Side-chain edits in a minibinder against an ArsR/SmtB family transcription factor

A lone tyrosine, set in a helix close to a pair of prolines, was the most distinctive residue of the site studied on the ArsR/SmtB family transcription factor from Sharpea azabuensis. All structures and binding outcomes described here were computed, and none was measured.

Target sequence: MDKENERVRALADKLKALAHPARPYMVKKLYLHGECNVSYFVDCMPMLQSSISQYLGKLRDQGIVKMERKGQEIQYSLVDEDVKRTIVALFAKEESE

Starting binder, 63 residues: SIEEFEREQEKLRSPFVRNVDELKEVADSPGSSEREIARILRRTLRDLRALLRLIEDFQRFMQ

Co-folded model of the target and the binder:
Amino acid sequence: MDKENERVRALADKLKALAHPARPYMVKKLYLHGECNVSYFVDCMPMLQSSISQYLGKLRDQGIVKMERKGQEIQYSLVDEDVKRTIVALFAKEESE
Amino acid sequence: SIEEFEREQEKLRSPFVRNVDELKEVADSPGSSEREIARILRRTLRDLRALLRLIEDFQRFMQ
């Protein structure tokens, strides 16, 4: 398998993990704010907390986000560079110039 | 409404998943061109943007 095709396949796997409207939105918020806990998403999304936790777990399992305990809270942050670039590309299209 | 949001969400999700699956299939195929891979990837990102817009529109509606 070509190295370029292997990278494209890895990117496709990561994009498939975002195959739900809530997940790209969650990733966008993590990019903008740096870190978010579950309560933040519960407050701003039309979803149950259990669904939000499941999606964050899925993103963590895929290596897209990391979980870090800070005091009594668990904070999620974006770590995958390809996903970061994807989100920036989506933002750049909206802002033009 | 939440029901309307969920219906629209599913409608957008199916073509996105199909495009991702096609991208993986092409990437595994012998002789795949970089141009074809890029074309499918561009289509996949277009669908991802549509999903993101749906959530953002719903968020504004809920304000």

Each variant was made from the best design so far, called the baseline, and compared with it. The starting binder could not be placed reliably on the target, so its contacts were unknown.

Variant 1 combined Leu41Val and Arg49Asp in the binder's second helix. Predicted affinity fell. No dependable pose emerged, and the effect of shortening the leucine could not be separated from that of reversing the charge.

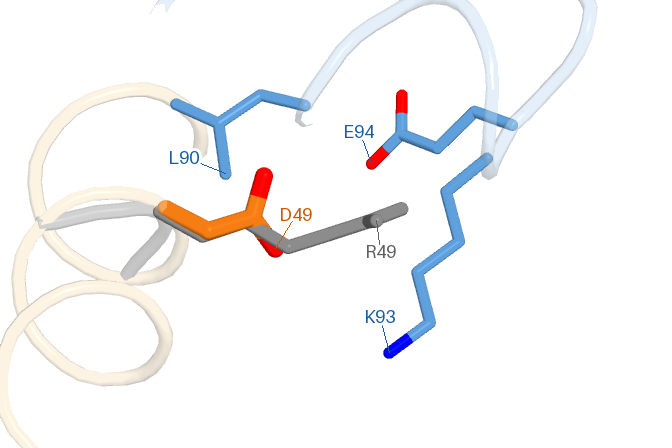
Binder edit Arg49Asp, with the old side chain gray, the new one orange, and target Leu90, Lys93 and Glu94 blue. Dashes in these pictures mark polar contacts in a single prediction; some don't hold up in repeat predictions, and the text doesn't count them.

Variant 2 placed Arg49Ile and Leu52Trp in the same helix and was predicted to bind worse. It traded a positive charge for a branched hydrocarbon and added a bulky ring, but its placement remained too uncertain to explain the loss.

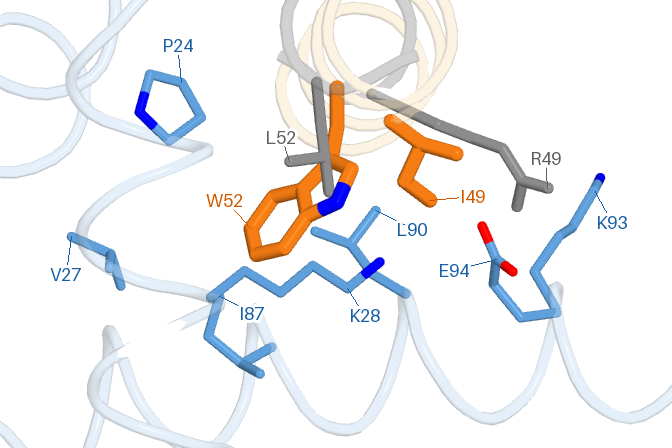
Binder edits Leu52Trp and Arg49Ile, with target Pro24, Lys28, Leu90 and Glu94.

Variant 3 exchanged two second-helix leucines through Leu51Phe and Leu54Ile. Predicted affinity was essentially unchanged. Both positions stayed hydrophobic, and the binder still lacked a settled pose.

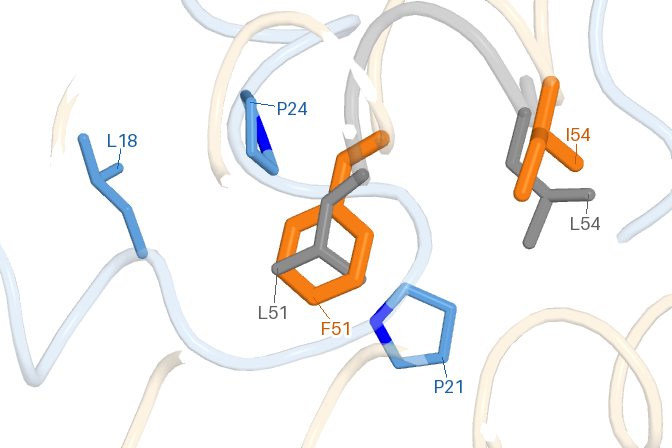
Binder edits Leu51Phe and Leu54Ile, with target Leu18, Pro21 and Pro24.

In variant 4, Asp28Asn removed a negative charge from the first helix. The binder was predicted to bind about as well as before, and the similarly sized amide left its placement unresolved.

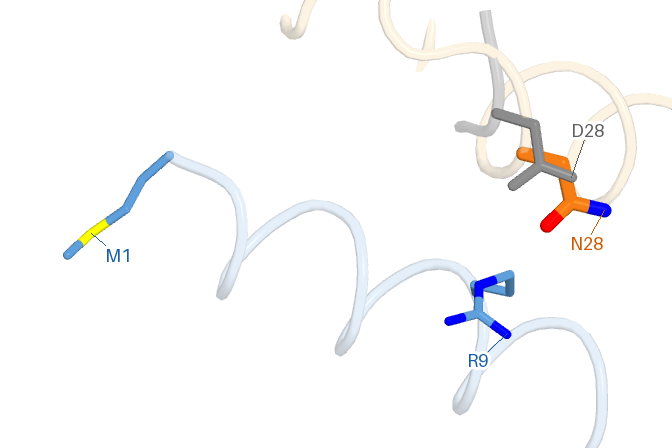
Binder edit Asp28Asn, with target Met1 and Arg9.

Variant 5 carried Lys24Tyr, replacing a flexible cation in the first helix with an aromatic ring. Predicted affinity held roughly level, again without contacts that could be trusted.

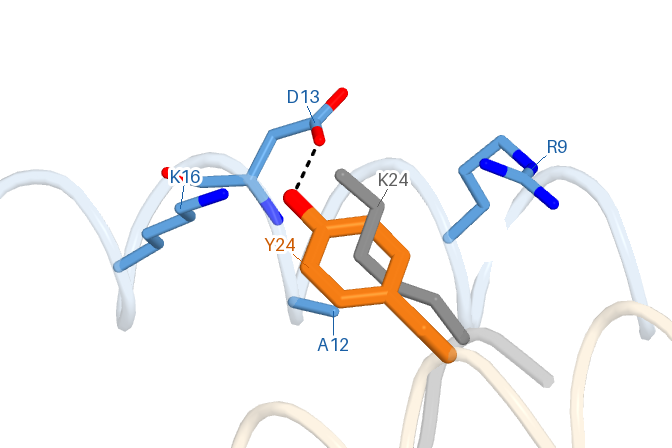
Binder edit Lys24Tyr, with target Arg9, Ala12, Asp13 and Lys16.

Variant 6 contained Arg49Ile alone. Predicted affinity fell, showing that this edit was unfavorable even without Leu52Trp. Arginine's length or charge may have mattered, although there was no reliable pose to support either reading.

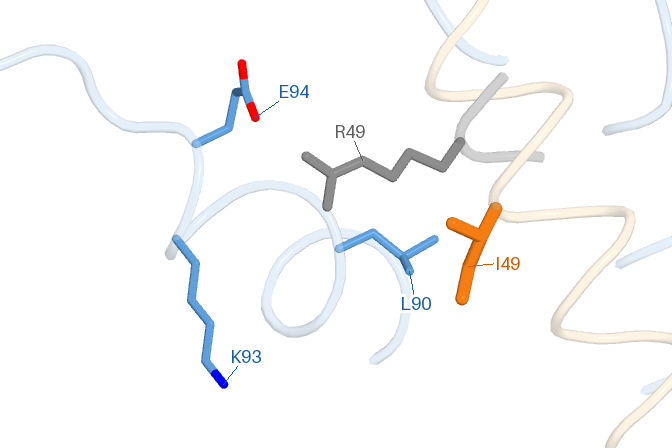
Binder edit Arg49Ile, with target Leu90, Lys93 and Glu94.

Variant 7 paired Leu52Phe with Gln59Pro in the second helix. There was little change in predicted affinity. Proline usually disrupts a helix, but such a cost may have been hard to detect in a binder with no defined interface.

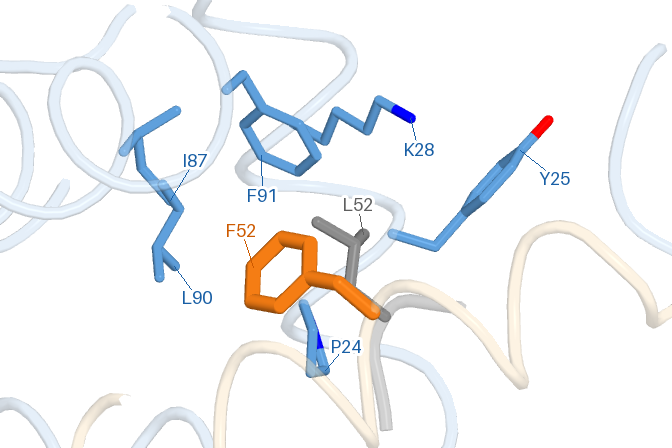
Binder edit Leu52Phe, with target Pro24, Tyr25, Lys28 and Leu90.

Variant 8 introduced Leu48Ser and Phe58Trp, also in the second helix. It was predicted to bind worse and remained poorly placed. The small polar serine, the larger ring or both could have been responsible.

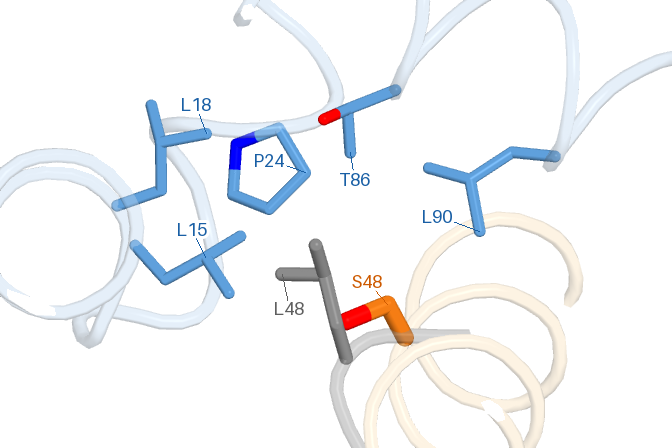
Binder edit Leu48Ser, with target Leu15, Leu18, Pro24 and Leu90.

Variant 9 made the second-helix edit Ile55Phe, still on the starting sequence. Predicted affinity rose sharply, and a well-defined complex appeared. Binder Phe55 lay against target Pro21, Ala22 and Tyr25 in a helix and Met45 and Met47 in a loop. The broad, flat ring probably spanned this largely nonpolar patch better than the branched isoleucine could. This variant became the baseline.

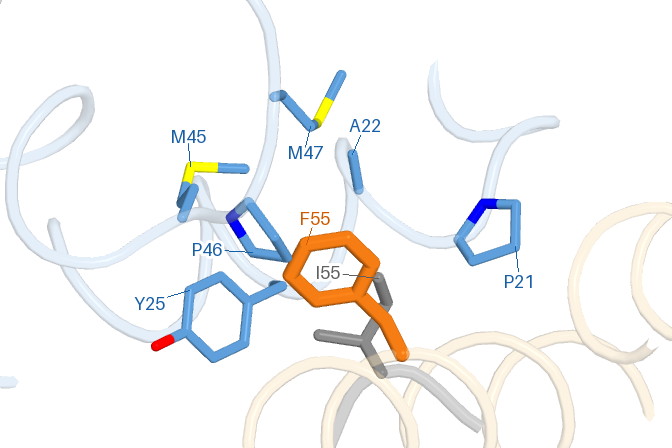
Binder edit Ile55Phe, with target Pro21, Ala22, Tyr25, Met45, Pro46 and Met47.

Variant 10 combined Phe16Tyr and Gln59Arg. In the binder's first helix, Phe16 had rested against target Leu15 and Ala19. In the second, Gln59 had touched target Pro46 and hydrogen-bonded to the backbone of Cys44. Predicted affinity rose. Tyr16 kept the old ring's contacts and added a hydrogen bond to the backbone of target Leu15. Arg59 hydrogen-bonded to target Tyr25 instead of Cys44 and lay along Tyr25, Cys44 and Pro46, while binder Lys24 gained contact with target Arg9. Both new side chains joined packing with a polar bond, which plausibly helped, but neither was tried alone. Both edits were carried into the baseline alongside Phe55.

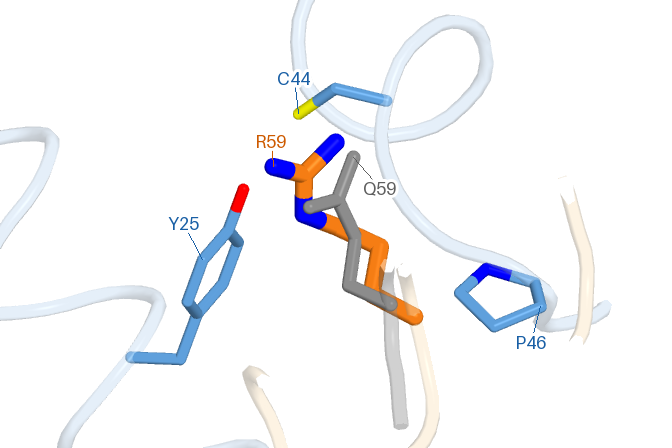
Binder edit Gln59Arg, with target Tyr25, Cys44 and Pro46.

Variant 11 applied Leu51Gln to a second-helix residue that had leaned on target Pro21. The binder was predicted to bind worse. Gln51 kept that contact and formed a hydrogen bond to the backbone of target His20, while binder Arg59 lost its packing against target Cys44. The new bond apparently did not repay the cost of removing water from an amide beside a nonpolar proline ring.

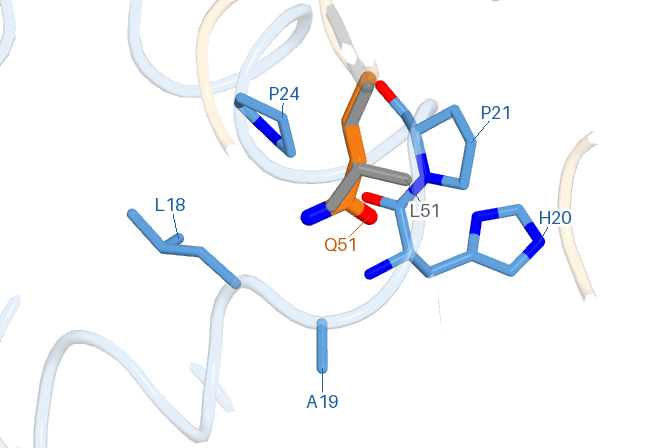
Binder edit Leu51Gln, with target Leu18, Ala19, His20, Pro21 and Pro24.

Variant 12 carried Ala27Val in the first helix, where alanine had touched target Val8 and Arg9 and bonded through its backbone to Asn5. Predicted affinity stayed about the same. Valine packed against these residues without the hydrogen bond. Binder Lys24 shifted from target Arg9 to Ala12, and binder Arg59 lost contact with target Cys44. The gains and losses seemed to cancel, and the edit was not kept.

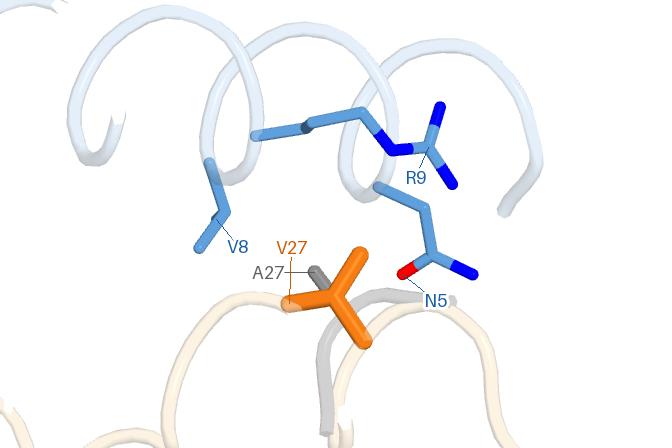
Binder edit Ala27Val, with target Asn5, Val8 and Arg9.

In variant 13, Phe58Arg replaced a second-helix ring that had sat against target Pro46. Predicted affinity fell. Arg58 still reached Pro46 and hydrogen-bonded to the backbone of target Cys44. However, binder Phe5 and Phe55 lost contact with target Pro21 and Met47, respectively, and binder Arg49 lost its bond to the backbone of target Leu90, although binder Asp28 gained packing against target Arg9. Aromatic faces pair well with proline, and this one may have helped seat the whole helix.

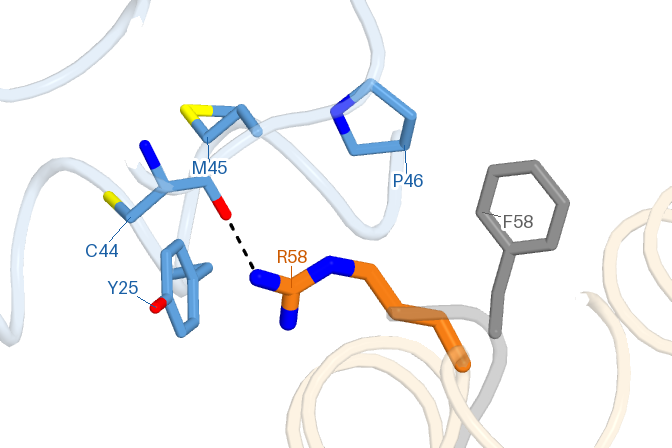
Binder edit Phe58Arg, with target Tyr25, Cys44, Met45 and Pro46.

Variant 14 introduced Leu48Phe at a second-helix position nestled among target Leu18, Pro24 and Leu90. It was predicted to bind far worse. The ring retained those neighbors and also reached target Ile87, while binder Lys24 gained target Ala12 and binder Arg59 lost target Cys44. These contacts did not account for so large a drop. One possibility was that a space suited to leucine accepted a rigid ring only with strain.

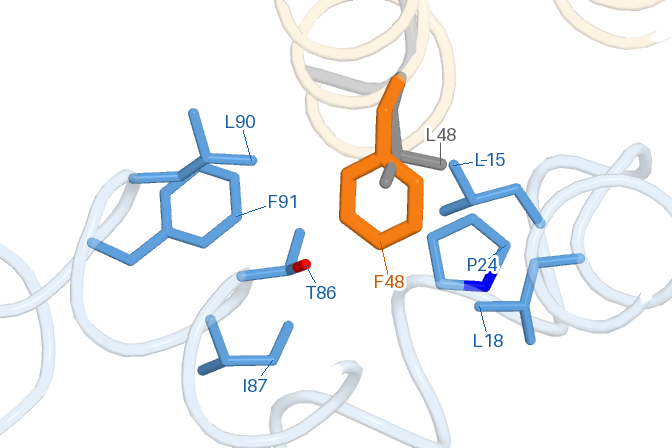
Binder edit Leu48Phe, with target Leu18, Pro24, Ile87 and Leu90.

Variant 15 joined Gln9Met in the first helix with Leu51Gln in the second, where both original residues had touched target Pro21. Predicted affinity fell steeply. Met9 stayed against Pro21, but Gln51 only grazed target Ala19, His20 and Pro21, without its earlier hydrogen bond. Binder Lys24 gained contact with target Ala12. The loss exceeded that from Leu51Gln alone, suggesting that Met9 added a cost in this combination, perhaps by leaving the glutamine without a partner.

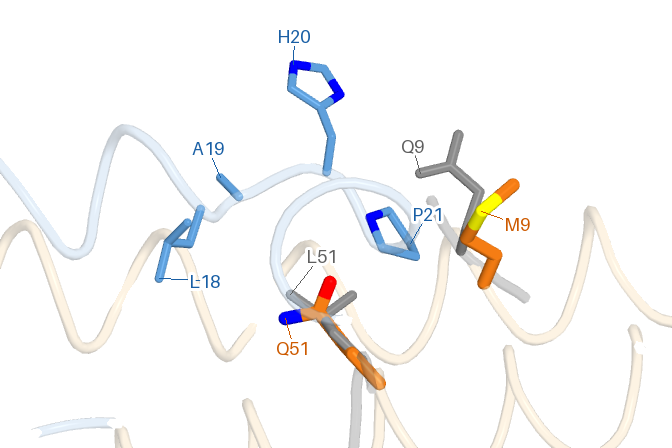
Binder edits Leu51Gln and Gln9Met, with target Leu18, Ala19, His20 and Pro21.

Variant 16 made the edit Tyr16Lys, where tyrosine had covered target Leu15 and Ala19 and bonded to the Leu15 backbone. The result was a large fall in predicted affinity. Lys16 found no lasting contact with the target. Binder Leu48 lost target Pro24 and binder Lys24 moved from target Arg9 to Ala12, while new contacts from binder Thr44 to target Leu15 and from binder Arg49 to the backbone of target Ala89 did not compensate. A flexible, charged chain was probably a poor substitute for a ring on this nonpolar surface.

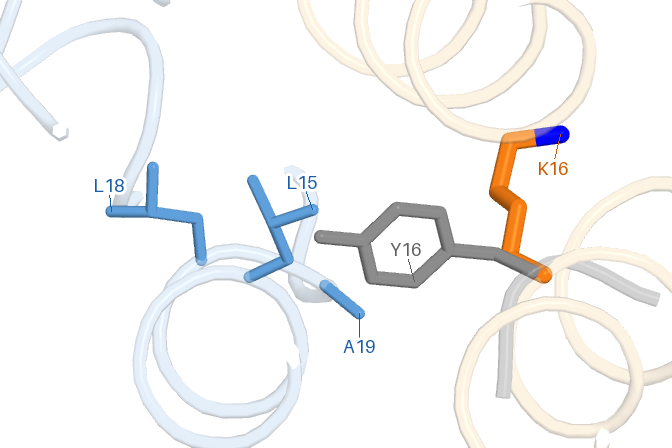
Binder edit Tyr16Lys, with target Leu15, Leu18 and Ala19.

Variant 17 placed Ser32Tyr in the loop between the binder's helices, where serine had no consistent target partner. Predicted affinity barely moved, and the baseline was retained. Binder Lys24 again shifted from target Arg9 to Ala12, but the tyrosine made no stable contact, presumably because it lay outside the interface.

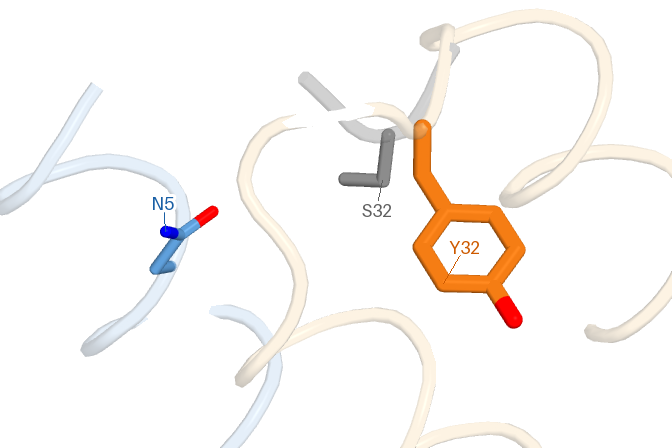
Binder edit Ser32Tyr, with target Asn5.

Variant 18 combined Glu34Arg and Leu51Gln in the second helix. Glu34 had made no persistent contact, whereas Leu51 had touched target Pro21. The variant was predicted to bind worse. Arg34 also stayed free of the target, and Gln51 again met Pro21 and bonded to the backbone of target His20. Binder Arg49 lost its bond to target Leu90, and binder Leu52 lost contact with target Pro24. The resemblance to variant 11 pointed to Leu51Gln as the likely cause.

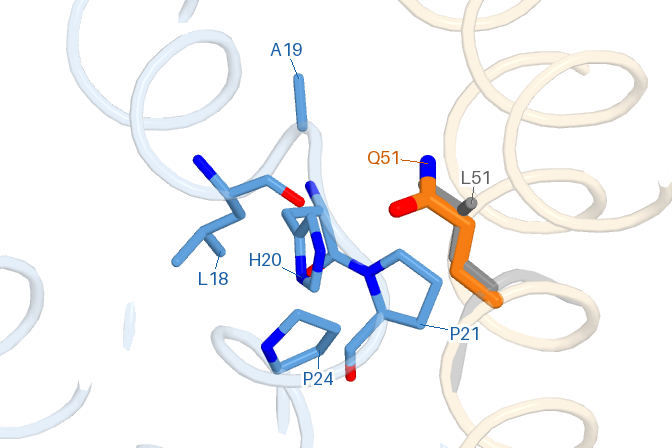
Binder edit Leu51Gln, with target Ala19, His20, Pro21 and Pro24.

The best design was variant 10, which carried Phe16Tyr, Ile55Phe and Gln59Arg. It had a confidently modelled interface and was predicted to bind far better than the starting binder.

Final sequence: SIEEFEREQEKLRSPYVRNVDELKEVADSPGSSEREIARILRRTLRDLRALLRLFEDFRRFMQ

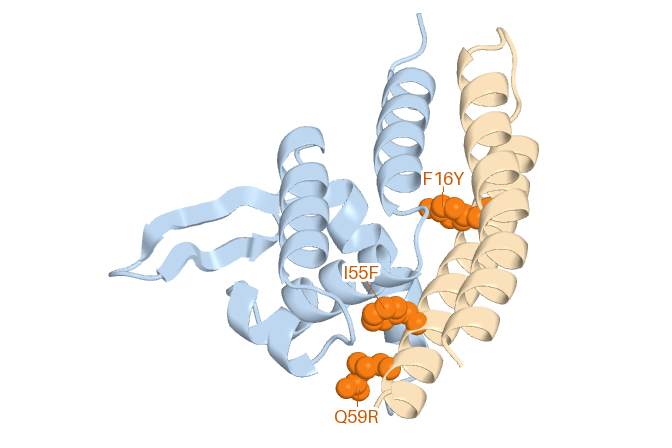
The final complex, with the target pale blue, the binder pale orange, and the side chains changed by Phe16Tyr, Ile55Phe and Gln59Arg as orange spheres.

Above all, the predictions favored phenylalanine at binder position 55, between the target helix bearing Pro21 and Tyr25 and the loop from Met45 to Met47. They also favored an aromatic ring at position 16 over target Leu15 and Ala19, phenylalanine at 58 against target Pro46, leucine at 48 among target Leu18, Pro24 and Leu90, and a nonpolar residue at 51 beside target Pro21. Binder Tyr16 and Arg59 were favored as a pair. Arginine was preferred at 49, where it bonded to the backbone of target Leu90 in the final model. That model also held salt bridges from binder Asp21, Lys24, Asp28 and Glu56 to target Lys16, Asp13, Arg9 and Lys28, respectively, although these residues were not edited once the pose was defined.

The changes to avoid, according to the predictions, were lysine at binder position 16, arginine at 58, glutamine at 51 and a bulky ring at 48. On this target, an added hydrogen bond accompanied higher predicted affinity when the hydrophobic side chains kept their packing, but did not make up for replacing one with a polar or charged residue.